Nanobody substitutions against a GUN4-like protein

The target is a GUN4-like protein from the Terrabacteria group: MESDRDLNTMPQEPESSLAEKVARLEKRLDDVLLLLTDTYRYGKLRELLEAGKFREADLETTRVMVEITGKPDQEAITPEDMKRFPCNALMVIDQLWQKYSNDRFGFSVQLSIYQDLGGTMDTIRSQDNKYLRSTSEKVGWRVDNKLIEYDDFDFSLNAAVGAFPGNWWNSPYGAKMANFFLARLIACEI

The starting nanobody, numbered sequentially along its chain: EVQLVESGGGLVQTGGSLRLSCTASGSDSNFRFMGWYRQVPGTQYELVAGITSKGYAYYEDSVKGRFTISRDNAKNTLYLQMNSLKPEDTGMYYCAGHKGRFEPNSWGQGTQVTVSS

Predicted structure:
């Protein structure tokens, strides 16, 4: 005796659509392909960060950024060179520092601190260096109104939020370079 | 302690030349960067020309081709050759050096450059 009016025993929960699953997989594949393409340039930085070797990672960050400019060393880079620094490179470096520091380090973290302290595009354009000074104090580069020697930095996760990358900011152009680089970070939406 | 001593300023006519010199002395006079700054009235000092210890030179656009900066690391002396001077180049010129990372500049006393019509 058959009852053809039985209700379904259980409604199926909706699965993510096949299209949504394919989109997620395509994005993950694109991310993997991008990483493989950039492994030569950023691979050493990633390895140093993953190992917690933040002093070495900080120096490698400078080396990579110098390489990207095509200049022979950091001292050859001018403030004008910052206007053309590739945004995707800044994003990758920032994401690596954030990933391996529990979001404590990176250019985006440093920019956020500058802005939280009152820095704006207007203070950058006018080269009002009060906010650079306040930022350097907040990120642990300045204690008792004096810059700390690089070898005296805390190179651990216990360092102040935003302490790294630190060496990159050490330019012979001083605050002028810092203001141009902040402007580039804003323009790149870092 | 480091002292910076400027010399070479003076009064010249338009089209003339001056050579500024700045000698660093003291126990810690190894600067990564040395430069000549001019004070803009009512504002901060502006870098006119500078040079790193490796010899990379920077010039403000208004002086390119007219000014030449050089540095003798053995003598700890910075030079600015100023050619084709214009009245707009008139001002107090300060030598400064620093070791990086937003360190305050070590400043000289300044030397006056006056360019007459």
């Amino acid at each position: 005796m058959e009852s053809d009016r039985d209700l379904n025993t259980m409604p199926q929960e909706p699965e993510s659509s096949l299209a949504e699953k394919v989109a997620r997989l395509e994005k993950r594949l694109d991310d993997v392909l991008l990483l493989l393409t950039d492994t030569y340039r950023y691979g050493k930085l990633r390895e140093l960060l993953e190992a917690g070797k933040f002093r070495e990672a900080d120096l490698e960050t400078t080396r990579v950024m110098v390489e990207i400019t095509g200049k022979p060393d950091q001292e050859a880079i001018t403030p004008e060179d910052m206007k053309r620094f590739p945004c995707n490179a800044l994003m990758v470096i920032d994401q690596l520092w954030q990933k391996y520091s529990n979001d404590r380090f990176g250019f985006s973290v440093q920019l956020s601190i500058y802005q939280d302290l009152g820095g704006t595009m207007d203070t950058i354009r006018s080269q009002d260096n009060k906010y650079l000074r306040s930022t350097s104090e907040k990120v642990g580069w300045r204690v008792d109104n004096k810059l700390i020697e690089y070898d005296d930095f805390d190179f651990s996760l216990n360092a102040a939020v935003g302490a790294f990358p630190g060496n990159w900011w050490n330019s012979p152009y001083g605050a002028k370079m810092a203001n141009f680089f902040l402007a580039r970070l804003i323009a790149c939406e870092i | 302690e480091v002292q910076l001593v400027e010399s070479g300023g003076g009064l010249v006519q338009t089209g003339g030349s001056l050579r500024l010199s700045c000698t660093a002395s003291g126990s810690d006079s190894n600067f990564r960067f040395m430069g000549w700054y001019r004070q803009v009235p009512g504002t901060q000092y502006e870098l006119v020309a500078g040079i790193t210890s490796k010899g990379y030179a920077y010039y403000e656009d208004s002086v390119k081709g007219r000014f030449t900066i050089s540095r003798d690391n053995a003598k700890n002396t910075l030079y600015l050759q100023m050619n084709s001077l214009k009245p707009e180049d008139t001002g107090m010129y300060y030598c400064a050096g620093h070791k990086g990372r937003f360190e305050p500049n070590s400043w000289g006393q300044g030397t006056q450059v006056t360019v007459s019509s």

All structures here are computed rather than measured, so every effect on binding is a prediction.

What happens when the binder takes Y56R in CDR2 and F102L in CDR3?

Prediction: Binding is about the same, and the starting design stays. Binder R56 trades some of tyrosine's packing for a salt bridge to target D73. Leucine keeps the contact with target W141 and gains a backbone hydrogen bond to A175, but loses W169 and A178. Gains and losses may cancel.

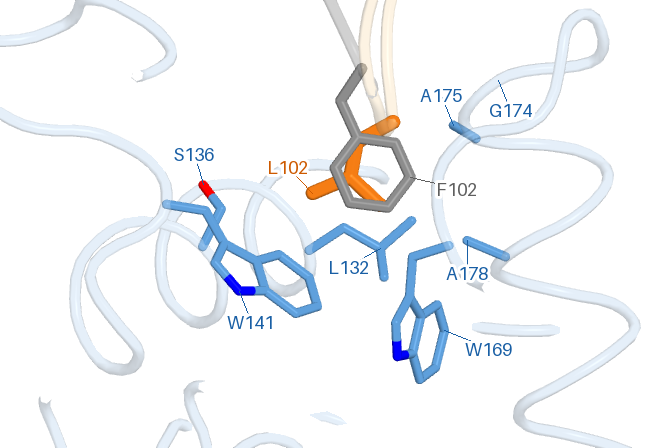
Binder F102L near target W141, W169 and A178, with the old side chain gray, the new one orange and target residues blue. The close-ups each come from a single predicted structure, whose polar contacts are dashed; only those that persist from model to model count as bonds in the text.

How does the binder respond to E103V in CDR3?

Prediction: It is predicted to bind more weakly, so glutamate stays. E103 only grazes target L147, and the variant cannot be placed reliably, so the contacts do not explain the cost of removing this acid.

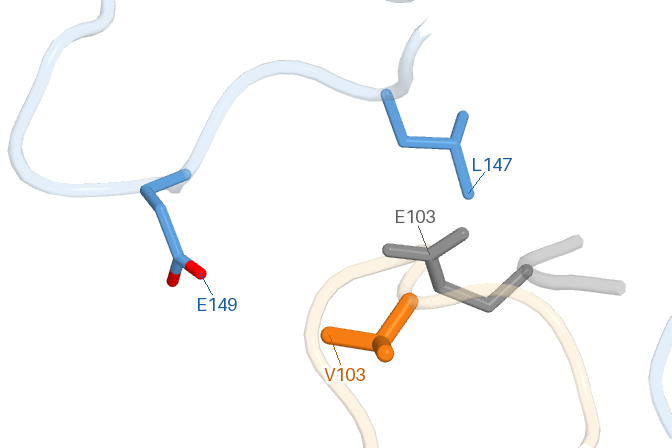
Binder E103V beside target L147 and E149.

What about F33D in the binder's CDR1, together with Y56P?

Prediction: Predicted affinity falls, and both are dropped. Binder F33 rests against target P172 and Y173, and binder Y56 against target P72, D73, E75 and A76. The variant's position is uncertain, but losing two aromatic rings plausibly costs packing, and proline may also distort CDR2.

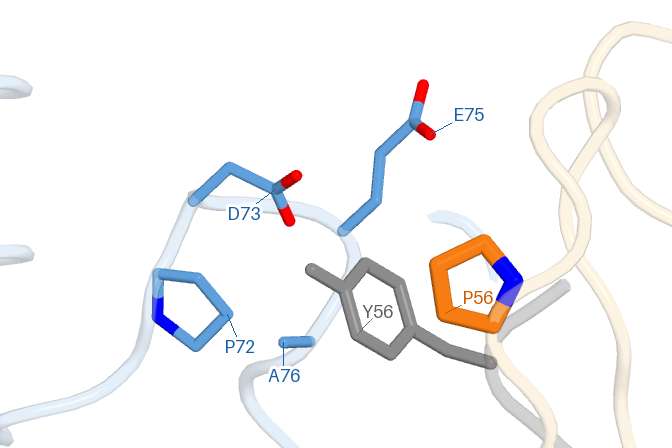
Binder Y56P with target P72, D73, E75 and A76.

Does trimming the binder's CDR2 with T52S and S53G matter?

Prediction: Predicted binding holds steady, and neither is kept. Serine retains the hydroxyl that hydrogen-bonds to target E75, though threonine's contact with target P172 goes. Binder position 53 merely brushes E75 either way.

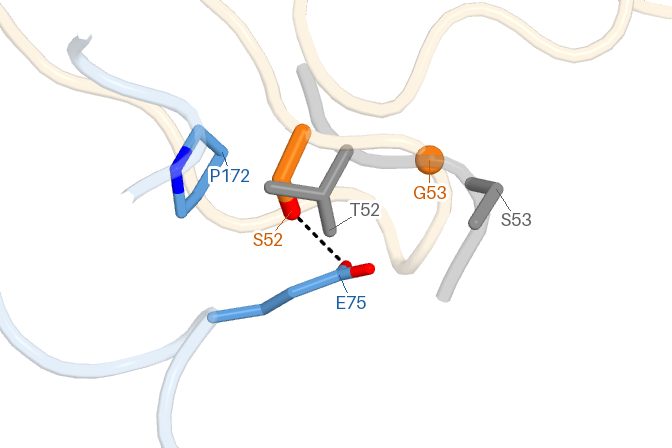
Binder T52S and S53G near target E75 and P172.

What do G100F and E103R do in the binder's CDR3?

Prediction: The pair is predicted to diminish binding and is discarded. The original residues lie lightly against target N170, S171 and L147, and the variant has no dependable model. Reversing the charge at 103 may contribute, but the added ring confounds the comparison.

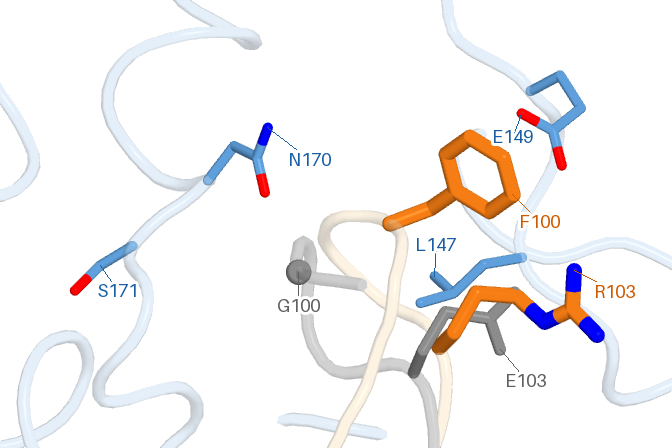
Binder G100F and E103R, laid onto the earlier design's pose, near target L147, E149 and N170.

And if binder G100 takes a neutral, polar side chain, as in G100Q?

Prediction: Predicted affinity hardly moves, so glycine stays. Glycine skims target N170 and S171, while glutamine reaches toward target L147, E149 and N170 without engaging them firmly.

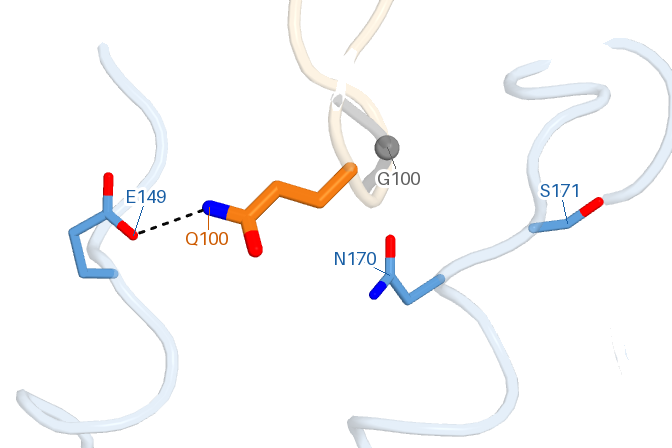
Binder G100Q beside target E149, N170 and S171.

What follows from pairing F33M with G100F in the binder?

Prediction: There is little change in predicted binding, and the pair is set aside. Methionine might preserve some hydrophobic contact with target P172 and Y173, but the modelled arrangement is too uncertain to say what either new residue does.

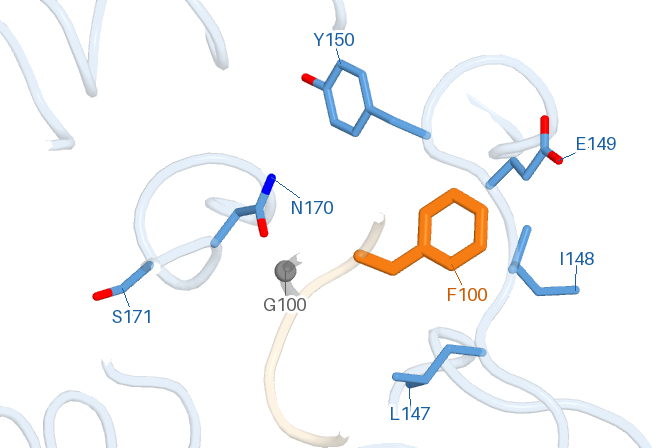
Binder G100F among target L147, E149, Y150 and N170.

How do the binder substitutions H98F and F102I fare in CDR3?

Prediction: The variant is predicted to bind about as tightly and is not adopted. Binder F98 gives up histidine's hydrogen bond to the target P172 backbone and leans on target Y173 and G174 instead. Isoleucine still meets target W141 and A178, though not W169, suggesting that this patch accepts several hydrophobic shapes.

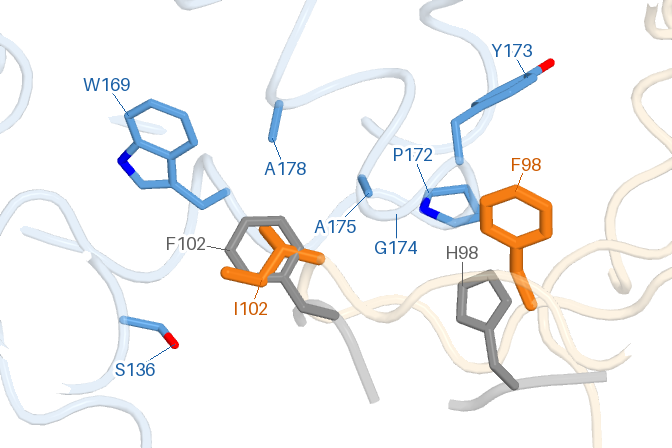
Binder H98F and F102I with target W169, P172, Y173 and A178.

What if the binder loses a positive charge in CDR3 through R101I?

Prediction: Predicted affinity is much the same, and arginine stays. Binder R101 lies against target F153 and N170, and its backbone hydrogen-bonds to N170. Isoleucine's contacts are unresolved, but the arginine side chain appears dispensable.

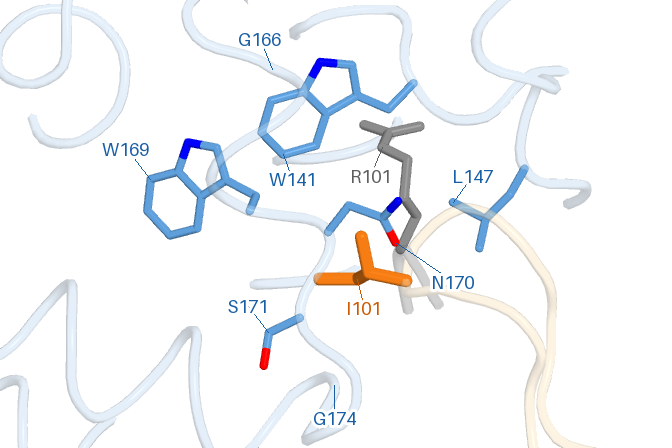
Binder R101I near target W141, W169 and N170.

What comes of two new phenylalanines in the binder, Y58F in CDR2 and E103F?

Prediction: Predicted binding is level, and neither carries forward. Binder F58 keeps target Y173 and adds K176, while binder F103 settles against target N129 and R133. That packing may offset the missing acid and the contacts lost by binder Y56 and R101.

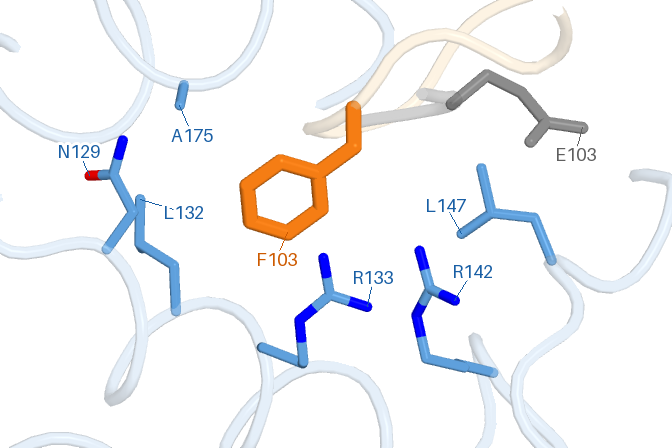
Binder E103F with target N129, R133, R142 and L147.

How does the binder handle R32K in CDR1 alongside Y56I?

Prediction: Predicted binding is weaker, so the starting design remains the best design so far. Binder R32 forms a salt bridge with target E75 and a hydrogen bond with N170. Lysine may not serve both partners, and isoleucine may cover less surface than tyrosine, but no trustworthy pose confirms either idea.

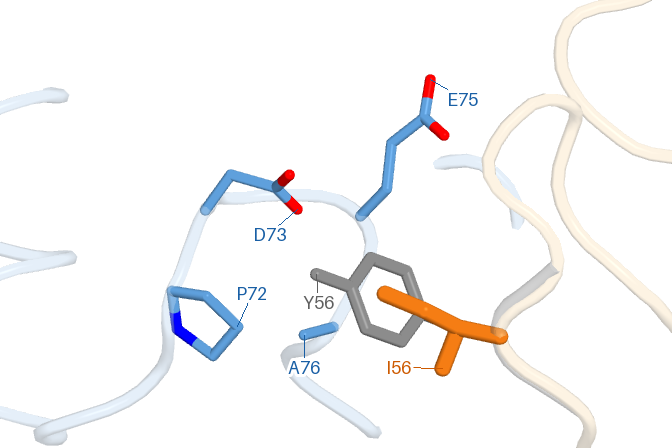
Binder Y56I, superimposed on the earlier design's pose, near target P72, D73, E75 and A76.

What happens with opposite charges in the binder's CDR2, S53R and Y58D?

Prediction: Predicted affinity is essentially unchanged, and the variant is left behind. Binder D58 still touches target Y173 and gains a salt bridge to K176, while binder R53, like serine, scarcely reaches target E75. A new salt bridge need not pay, since charged groups shed water to form it.

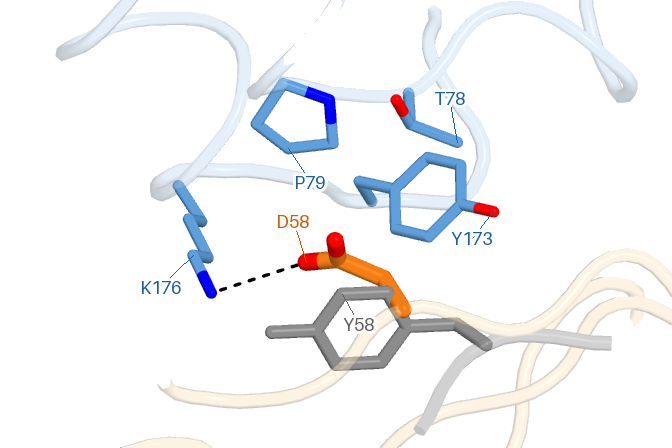
Binder Y58D beside target P79, Y173 and K176.

And two new aspartates in the binder, S53D and E103D?

Prediction: Predicted binding is far stronger, making this the best design so far. Where glutamate only grazed target L147, the shorter D103 packs against it and forms a salt bridge with target R142. Binder D53 sits near the like charge of target E75, normally a penalty. The pose shifts, adding CDR3 contacts with target W169 and G174 and removing CDR2 contacts with target P72 and D73. D103 looks the likelier contributor, though this pair cannot establish that.

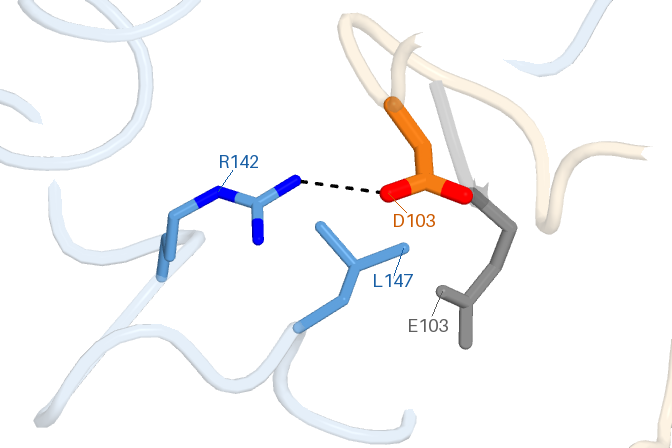
Binder E103D with target R142 and L147.

With those aspartates in place, what do Y58D and R101G do to the binder?

Prediction: They are predicted to boost binding, and both carry forward. Binder position 58 exchanges a hydrogen bond to the target E75 backbone for contacts with P79 and Y173 and a salt bridge to K176. Glycine surrenders arginine's packing against target W141, F153, W169 and N170, but its backbone hydrogen-bonds to N170. The pose shifts again, perhaps aided by glycine's flexibility, and the credit belongs to the pair.

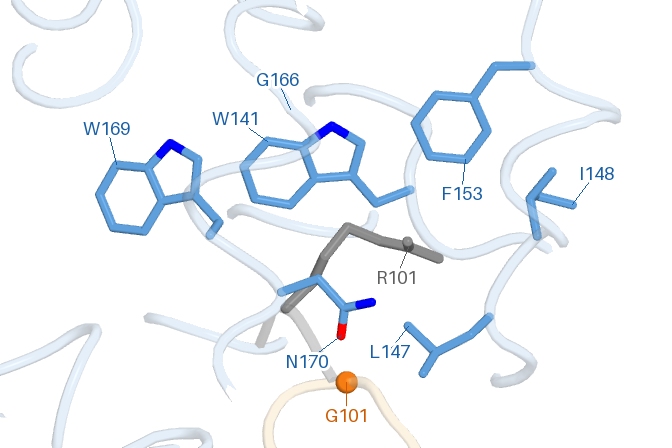
Binder R101G among target W141, F153, W169 and N170.

What does an acid next to that glycine, binder G100E, bring?

Prediction: Predicted affinity rises, and the substitution is kept. Glycine had only faint contact with target L147 and N170, and glutamate lands near the like-charged target E149, so local contacts do not explain the gain. The effect may be indirect, as binder T52 recovers its hydrogen bond and packing with target E75.

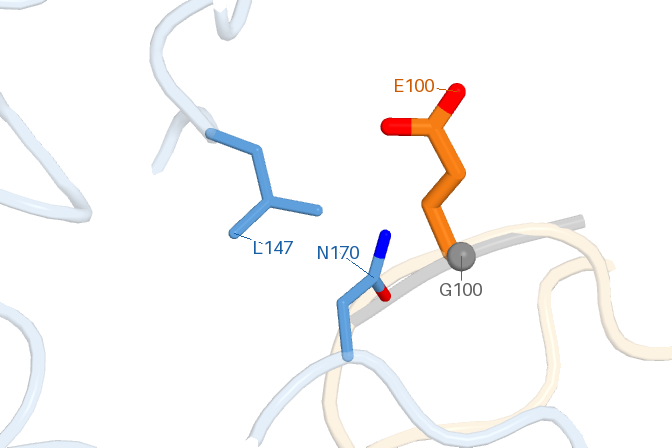
Binder G100E near target L147 and N170.

What if the binder now takes D53R and G101Y?

Prediction: It is predicted to bind far more weakly, and the pair is rejected. Arginine removes the like charge beside target E75, and tyrosine packs against target L147, W169, N170 and G174. Yet binder D58 loses its hold on target P79, Y173 and K176. Bulk at 101 may seat the binder differently, buying local contacts at a distant cost.

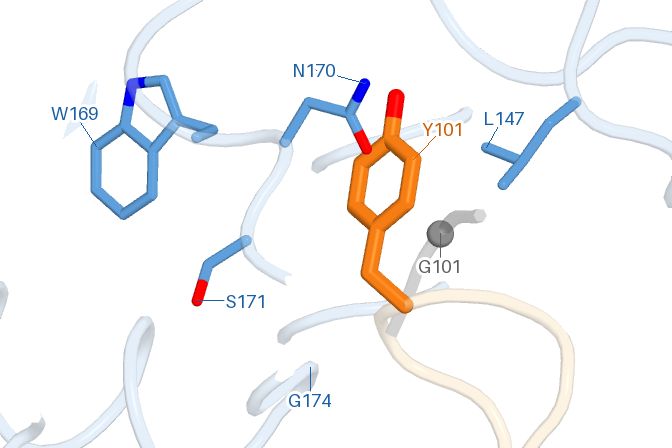
Binder G101Y with target L147, W169, N170 and G174.

How about small side chains in the binder's CDR3, E100S and G101A?

Prediction: Predicted affinity falls sharply, so E100 and G101 stay. No reliable complex emerges. The variant removes a glutamate that helped, and alanine may disturb the backbone hydrogen bond to target N170, but the two effects cannot be separated.

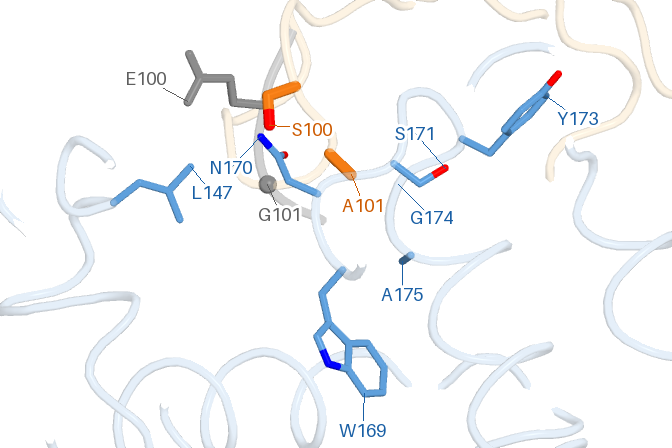
Binder E100S and G101A, laid onto the earlier design's pose, near target L147, W169 and N170.

What happens when the binder combines D53R with H98K?

Prediction: This variant is predicted to bind more tightly, and both substitutions are kept. Binder R53 replaces a likely repulsion from target E75 with a backbone hydrogen bond to it. Histidine's hydrogen bond to the target P172 backbone gives way to lysine's bond to the S171 backbone, with packing against P172 and G174. Either may contribute, and the result points to G101Y as the likelier cause of the earlier loss with D53R.

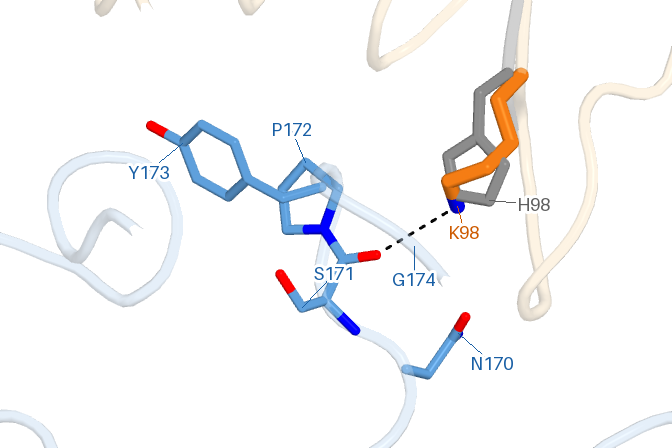
Binder H98K beside target S171, P172 and G174.

That variant is the best design overall, with far stronger predicted binding than the start. It carries S53R, Y58D, H98K, G100E, R101G and E103D: EVQLVESGGGLVQTGGSLRLSCTASGSDSNFRFMGWYRQVPGTQYELVAGITRKGYADYEDSVKGRFTISRDNAKNTLYLQMNSLKPEDTGMYYCAGKKEGFDPNSWGQGTQVTVSS

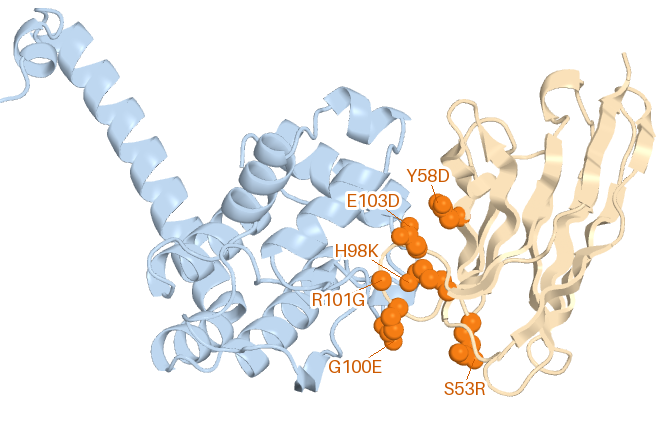
The whole final complex, with the target pale blue, the binder pale orange and side chains that differ from the start as orange spheres.

So what does this target want from a binder? In CDR3, the predictions favor a hydrophobic residue at 102, where phenylalanine meets target L132, W141, A175 and A178, and a short acid at 103, within reach of target R133 or R142. They favor glutamate at 100 and glycine at 101, both hydrogen-bonded to target N170 in the final model, with lysine at 98 along target S171 and P172. Of the retained substitutions, only G100E shows its benefit alone.

In CDR1 and CDR2, the favored binder keeps R32 by target N170, F33 against target P172 and Y173, a hydroxyl at 52 for target E75, K54 paired with target D73, and Y56 over target E75 and A76. It adds arginine at 53 beside target E75 and aspartate at 58 for target K176.

The predictions argue against valine at binder position 103 and, less directly because they come in pairs, against arginine at 103, aspartate at 33, lysine at 32, and proline or isoleucine at 56. Once the binder has E100 and G101, they favor leaving both alone, even when a larger side chain offers more local packing.